The target was a DUF2513 domain-containing protein from Pseudomonas, possibly a single domain of it, and the binder was a nanobody of 120 residues. Every structure and binding effect described here was computed, and however reasonable it looks, none was measured. Residues are numbered sequentially along each chain, not by an antibody scheme.

Target sequence: MKRDWELVREILLDIEALDKGHHFFPHRIENHSSDSVSYHLHLLEQAGLVECADHRPLSGELVRIGKALTLTGHDLLDLIRDENLWVLKKAFLTEHLGGITIDALKTTMALYPSDSGASFNVSRHAQNDAVFN

Starting design: QVQLQESGGGLVQAGGSLRLSCAASGSTSGIQIMGWYRQAPGKQRELVAHSANDGHTVYADSVKGRFTISRDNAKNTVYLQMNSLKPEDTAVYYCNAIAQVTPNTLEDYWGQGTQVTVSS

The starting design met the target with all three CDRs. In CDR1, Gln32 hydrogen-bonded to the backbone of the target's Gly21 and His23, and Ile33 rested on its Phe25. CDR2 faced a short target helix, where the binder's His50 hydrogen-bonded to His27 and its Asp54 formed a salt bridge with Arg28. In CDR3, Ile98 and Leu106 lay against the target's Phe25 and His55, while Asn104 and Leu106 paired backbone to backbone with the target's own Asp54, in a strand. Framework residues Arg45 and Trp110 touched the target's Leu58.

The first variant put tryptophan in place of the binder's Asp54 and aspartate in place of His56, both in CDR2. Predicted binding was far weaker. Both original residues had engaged the target's Arg28, and the variant could not be placed reliably on the target. Tryptophan cannot form a salt bridge, and the new aspartate, two positions along, apparently did not compensate.

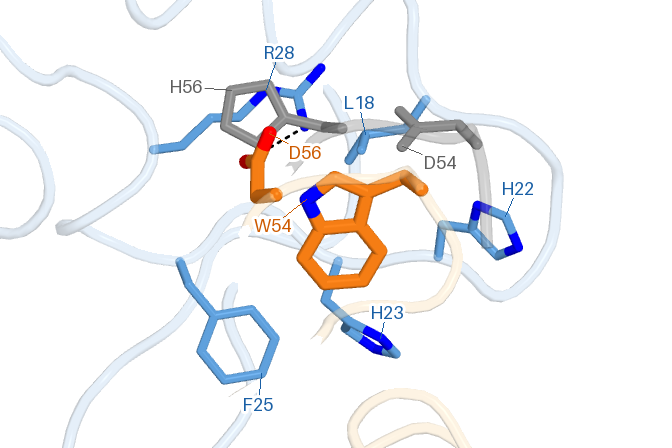
Trp54 and Asp56 near the target's Phe25 and Arg28, with old side chains gray, new ones orange and target residues blue. Each close-up shows one of several predicted models, with close polar atoms joined by dashes; the description keeps to bonds found in a majority of the models.

Next, CDR3 received tyrosine in place of Gln100, serine in place of Asn104, valine in place of Leu106 and histidine in place of Asp108. This variant was far inferior by the score, and its binding position was uncertain. Asn104 had hydrogen-bonded to the target's Lys67 and Asp108 to its His55. Serine may be too short for the first bond, and histidine lacks the negative charge that can favor the second.

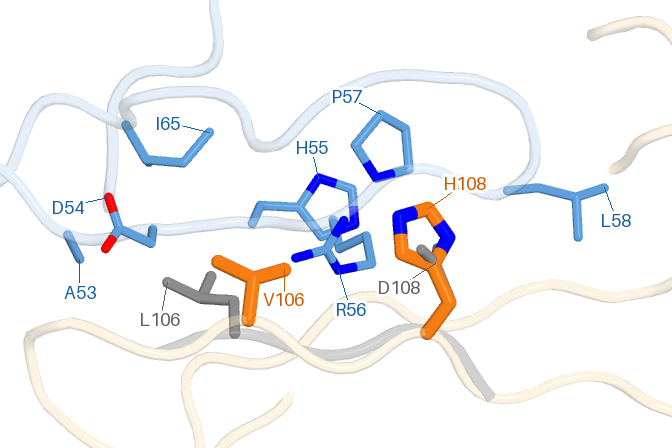
Val106 and His108, overlaid on the working design's pose, by the target's Asp54, His55 and Leu58.

With isoleucine in place of Val58, lysine in place of Ile98, tyrosine in place of Glu107 and serine in place of Asp108, the nanobody was expected to be a much weaker binder. No dependable model of the complex emerged. Ile98 had sat against the rings of the target's Phe25 and His55, where burying a charged lysine would probably be costly. The aspartate that bonded to His55 was also gone.

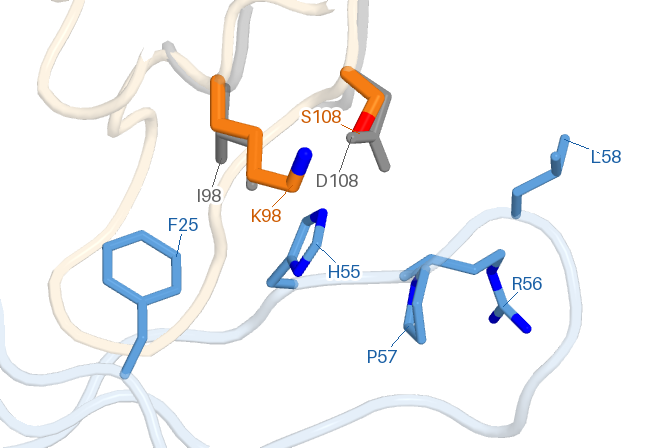
Lys98 and Ser108, overlaid on the working design's pose, by the target's Phe25 and His55.

Another variant had leucine in place of Asn53, valine in place of Ile98 and proline in place of Leu106. Its predicted binding was much weaker, with no settled docking position. Proline has no backbone NH and restricts the chain, so it could have disrupted the pairing with the target's Asp54. The other substitutions altered side chains that had touched the target's His22, Phe25 and His55.

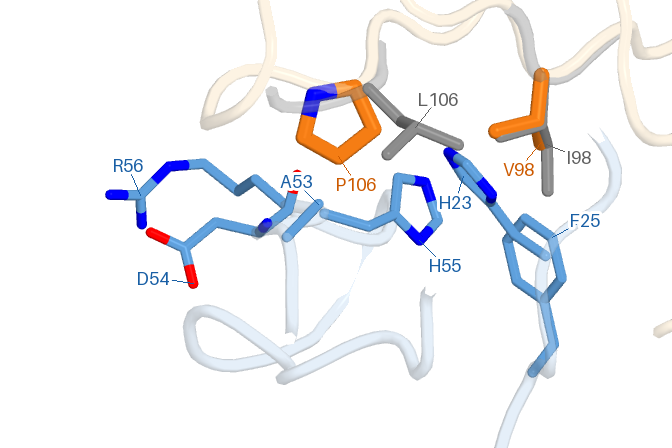
Val98 and Pro106, overlaid on the working design's pose, by the target's Phe25, Asp54 and His55.

Tyrosine in place of Ile33, together with aspartate in place of Asn104, gave a variant that was inferior by the score. Tyrosine may have been too bulky for the space beside the target's Phe25, whereas aspartate could in principle pair with its Lys67. The modelled complex was too uncertain to test either idea.

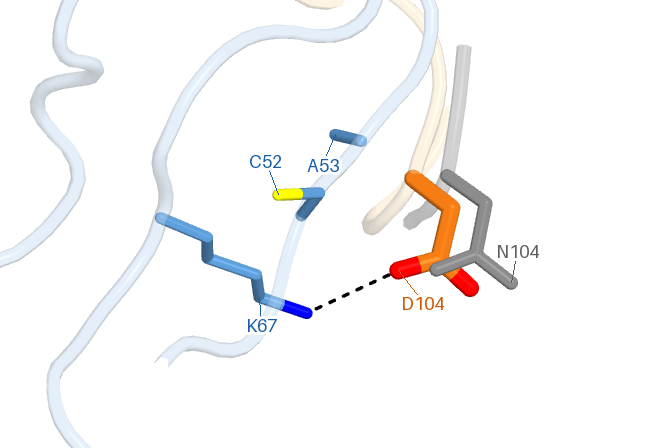
Asp104 beside the target's Cys52, Ala53 and Lys67.

Histidine in place of Ile98, valine in place of Gln100 and lysine in place of Leu106 were then tried together. A far weaker binder was expected, and no trustworthy placement was found. Gln100 had only grazed the target's His23, but Ile98 and Leu106 had both covered Phe25 and His55. Making both polar plausibly spoiled that hydrophobic packing.

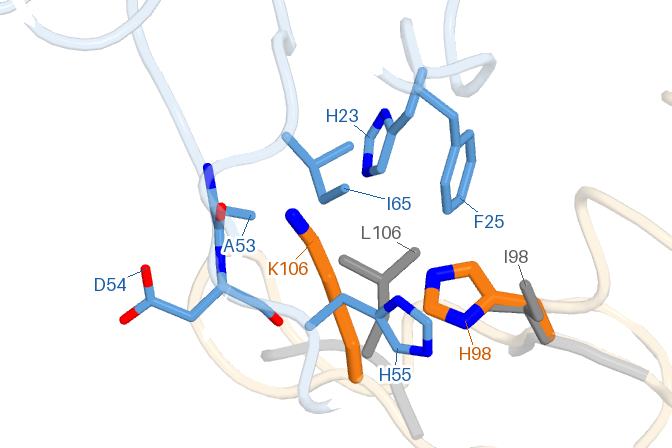
His98 and Lys106, overlaid on the working design's pose, by the target's His23, Phe25 and His55.

The following variant carried aspartate in place of Ile33, valine in place of Leu106, aspartate in place of Glu107 and glycine in place of Asp108. Predicted binding was again far weaker, and the interface could not be resolved. Glycine left no side chain to bond with the target's His55, and two residues that had touched its Phe25 changed at once, so no single cause stood out.

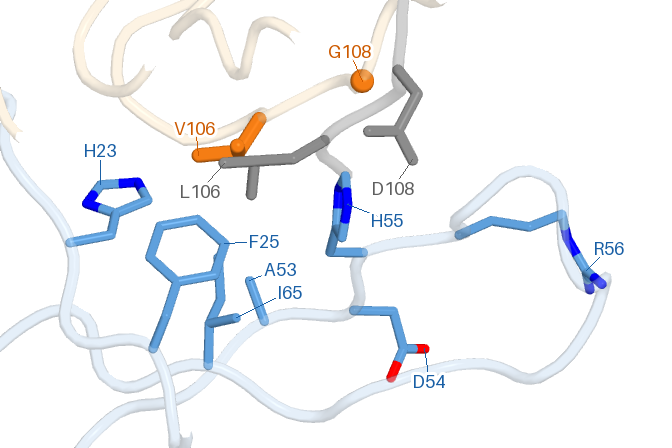
Val106 and Gly108 near the target's Phe25, Asp54 and His55.

CDR3 was then given proline in place of Ile98, aspartate in place of Pro103, serine in place of Leu106 and aspartate in place of Glu107. By the score this was much inferior, and its orientation on the target was unclear. Moving a proline could have reshaped the loop, while serine offered little nonpolar surface to the target's Phe25 and His55. The starting sequence remained the working design.

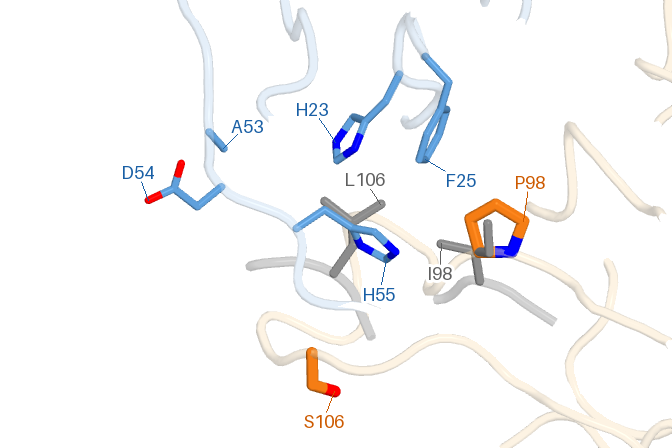
Pro98 and Ser106 near the target's His23, Phe25 and His55.

One substitution in each CDR came next: asparagine in place of Gln32, tryptophan in place of His56 and tryptophan in place of Thr105. Predicted binding was stronger, and all three were carried forward. Thr105 had scarcely reached the target, whereas Trp105 lay against its Asp54, Arg56 and Leu62. Trp56 kept the contact with Arg28 and extended it to Glu30. Broad indole rings suit such long side chains, which may explain the gain. The shorter Asn32 still bonded to the target's His23, though no longer to Gly21. Elsewhere, the binder's Tyr37 met Leu58 and its Asn53 gained a hydrogen bond to His22.

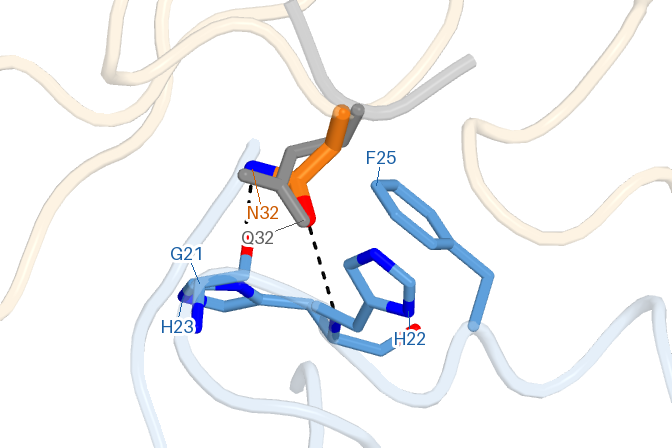
Asn32 beside the target's Gly21, His22, His23 and Phe25.

On that background, glutamate in place of Ile33 and arginine in place of Val58 produced what was expected to be a stronger binder. Position 33 exchanged packing on the target's Phe25 for a hydrogen bond to His27, which Arg58 touched as valine had. A carboxylate is a good partner for a histidine NH, and glutamate reaches farther than the aspartate tried earlier. Nearby contacts shifted too: the binder's Ile31 gained a backbone hydrogen bond to His22, and the one from its Pro103 moved from Lys67 to His23. Both substitutions joined the working design.

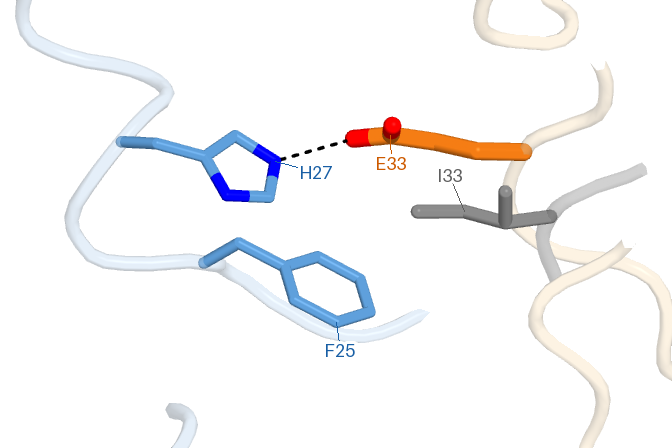
Glu33 beside the target's Phe25 and His27.

Phenylalanine in place of Ser29, leucine in place of Arg58, glycine in place of Pro103 and glycine in place of Leu106 made the next variant. It was far inferior by the score and had no well-defined binding position. Two glycines may have left CDR3 too flexible to hold its backbone bonds to the target's His23 and Asp54. Gly106 also had no side chain to offer Phe25 and His55.

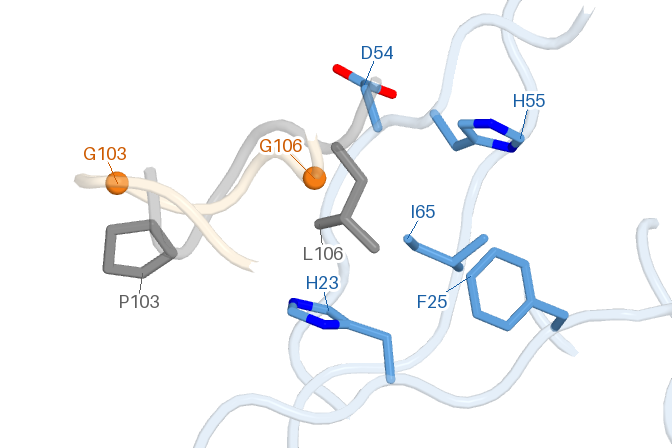
Gly103 and Gly106, overlaid on the working design's pose, by the target's His23, Phe25 and His55.

With threonine in place of Glu33 and tyrosine in place of Ala52, predicted binding was weaker. Both new side chains settled against the target's Phe25, but the hydrogen bond from position 33 to His27 disappeared, as did those from the binder's Ile31 and Asn53 to His22. Extra packing, along with a restored bond to the target's Lys67, seemingly did not make up for these losses.

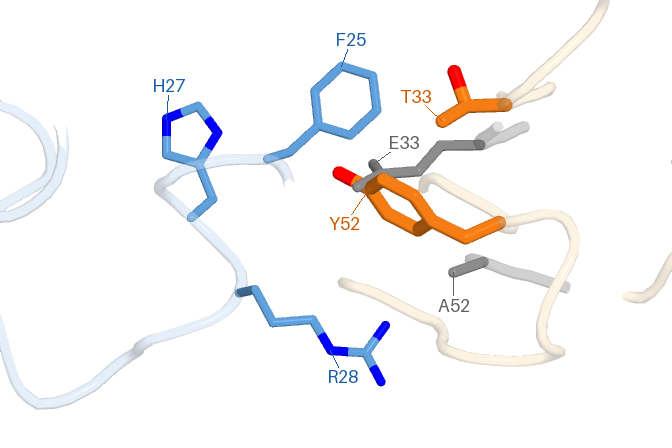
Thr33 and Tyr52 near the target's Phe25, His27 and Arg28.

A further variant combined phenylalanine in place of Gly30, leucine in place of Gln100, glutamate in place of Pro103 and alanine in place of Leu106. It was superior by the score and became the working design. Phe30 and Leu100 both packed against the target's Gly21, which their predecessors had only brushed, and Leu100 also covered His23. Because glycine has no side chain, it leaves flat backbone for nonpolar groups to rest on. Glu103 kept the backbone bond to His23. Ala106 gave up His23 and Ile65 but retained Phe25, His55 and the pairing with the target's Asp54, so a large side chain was not required there.

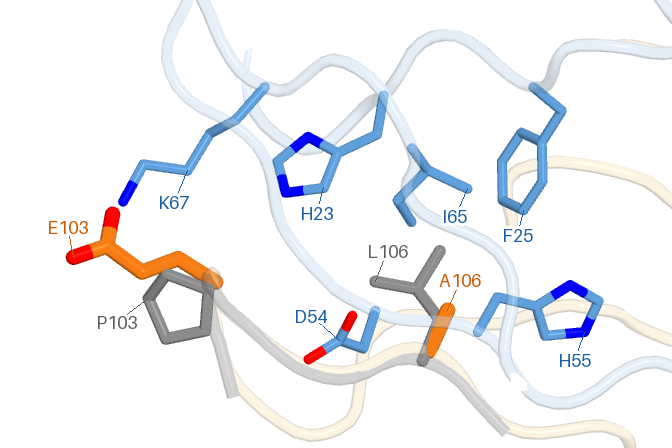
Glu103 and Ala106 near the target's His23, Phe25, Asp54 and His55.

Two starting residues were then restored, isoleucine in place of Glu33 and glutamine in place of Leu100. This was expected to be a far weaker binder. Ile33 returned to the target's Phe25 and lost the bond to His27, while the binder's Asn32 lost a bond it had regained to Gly21. Gln100 kept leucine's packing and even added a hydrogen bond to His23. That makes position 33 the likelier cause, as the threonine variant also suggested, although neither isolated it.

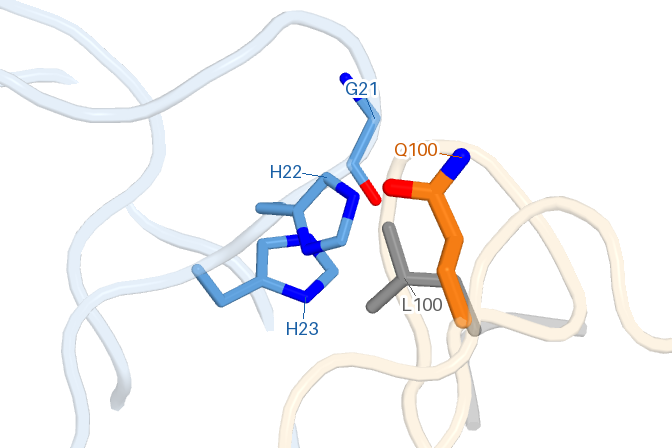
Gln100 beside the target's Gly21, His22 and His23.

Valine in place of Asn32, methionine in place of Glu103, aspartate in place of Asn104 and glutamine in place of Glu107 were tested together. Predicted binding was much weaker, even though Asp104 formed a salt bridge with the target's Lys67. Valine's side chain could not replace asparagine's hydrogen bonds to the backbone of Gly21 and His23. The binder's Phe30 and Asn53 also lost their hold on Gly21 and His22, suggesting that Asn32 had helped seat the nanobody on this target loop.

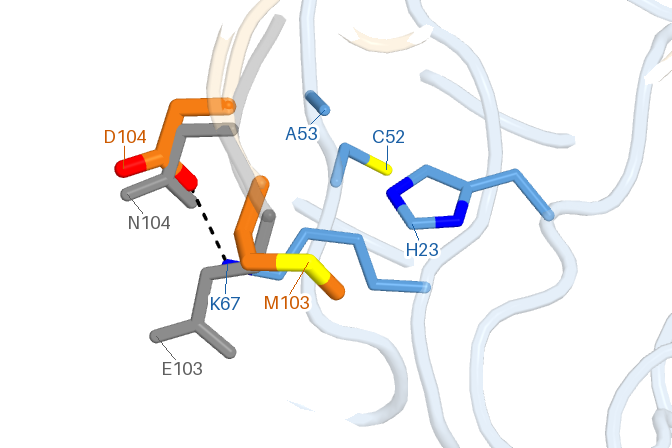
Met103 and Asp104 near the target's His23, Ala53 and Lys67.

Asparagine in place of Phe30 and isoleucine in place of Glu103 left predicted binding about the same, and the working design was retained. Asn30 only skimmed the target's Gly21, Ile103 kept the backbone bond to His23, and the binder's Trp105 picked up a contact with Arg56. Unless opposing effects cancelled, neither the ring at 30 nor the charge at 103 contributed much.

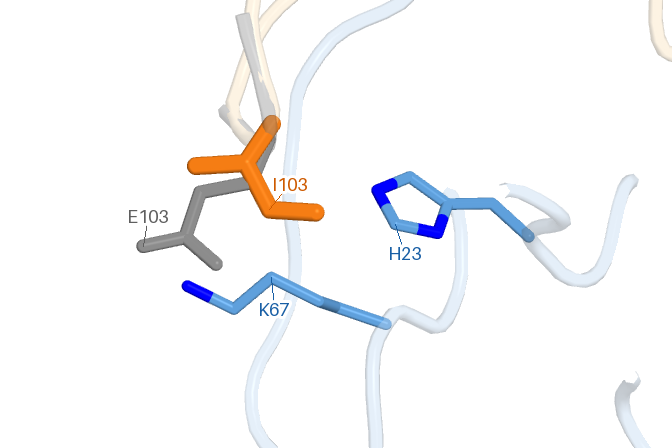
Ile103 beside the target's His23 and Lys67.

The best design overall was therefore the one that introduced Phe30, Leu100, Glu103 and Ala106 on top of Asn32, Glu33, Trp56, Arg58 and Trp105. It was far superior to the start by the score, and its interface was modelled with confidence.

Final design: QVQLQESGGGLVQAGGSLRLSCAASGSTSFINEMGWYRQAPGKQRELVAHSANDGWTRYADSVKGRFTISRDNAKNTVYLQMNSLKPEDTAVYYCNAIALVTENWAEDYWGQGTQVTVSS

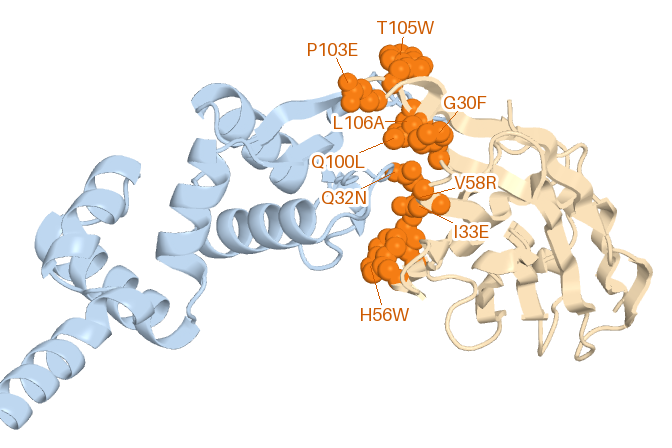
The whole final complex, with the target pale blue, the binder pale orange and the side chains that differ from the start as orange spheres.

Since substitutions always came in groups, the preferences at individual positions are inferences. Against the target's Gly21 to His23 loop, the predictions favor hydrogen-bonding side chains at binder positions 32 and 53, with leucine packing at 100. At the target's helix, they favor glutamate at 33 for His27, aspartate at 54 for Arg28, and tryptophan at 56 and arginine at 58 lying alongside. Over the target's Phe25 and His55, they favor isoleucine at 98, alanine or leucine at 106 and a hydrogen-bonding aspartate at 108. Along the target's strand, they favor intact backbone pairing from 104 and 106, asparagine at 104 and tryptophan at 105 reaching Leu62. The binder's framework residues Tyr37, Arg45 and Trp110 cover the target's Leu58, while positions 30 and 103 appear more tolerant.

The predictions argue against charged or polar residues at 98 and 106, proline or glycine where CDR3 pairs with the strand, and removal of the acids at 33, 54 and 108. They also argue against trading hydrogen bonds to the target's histidine-rich loop and His27 for extra packing on Phe25.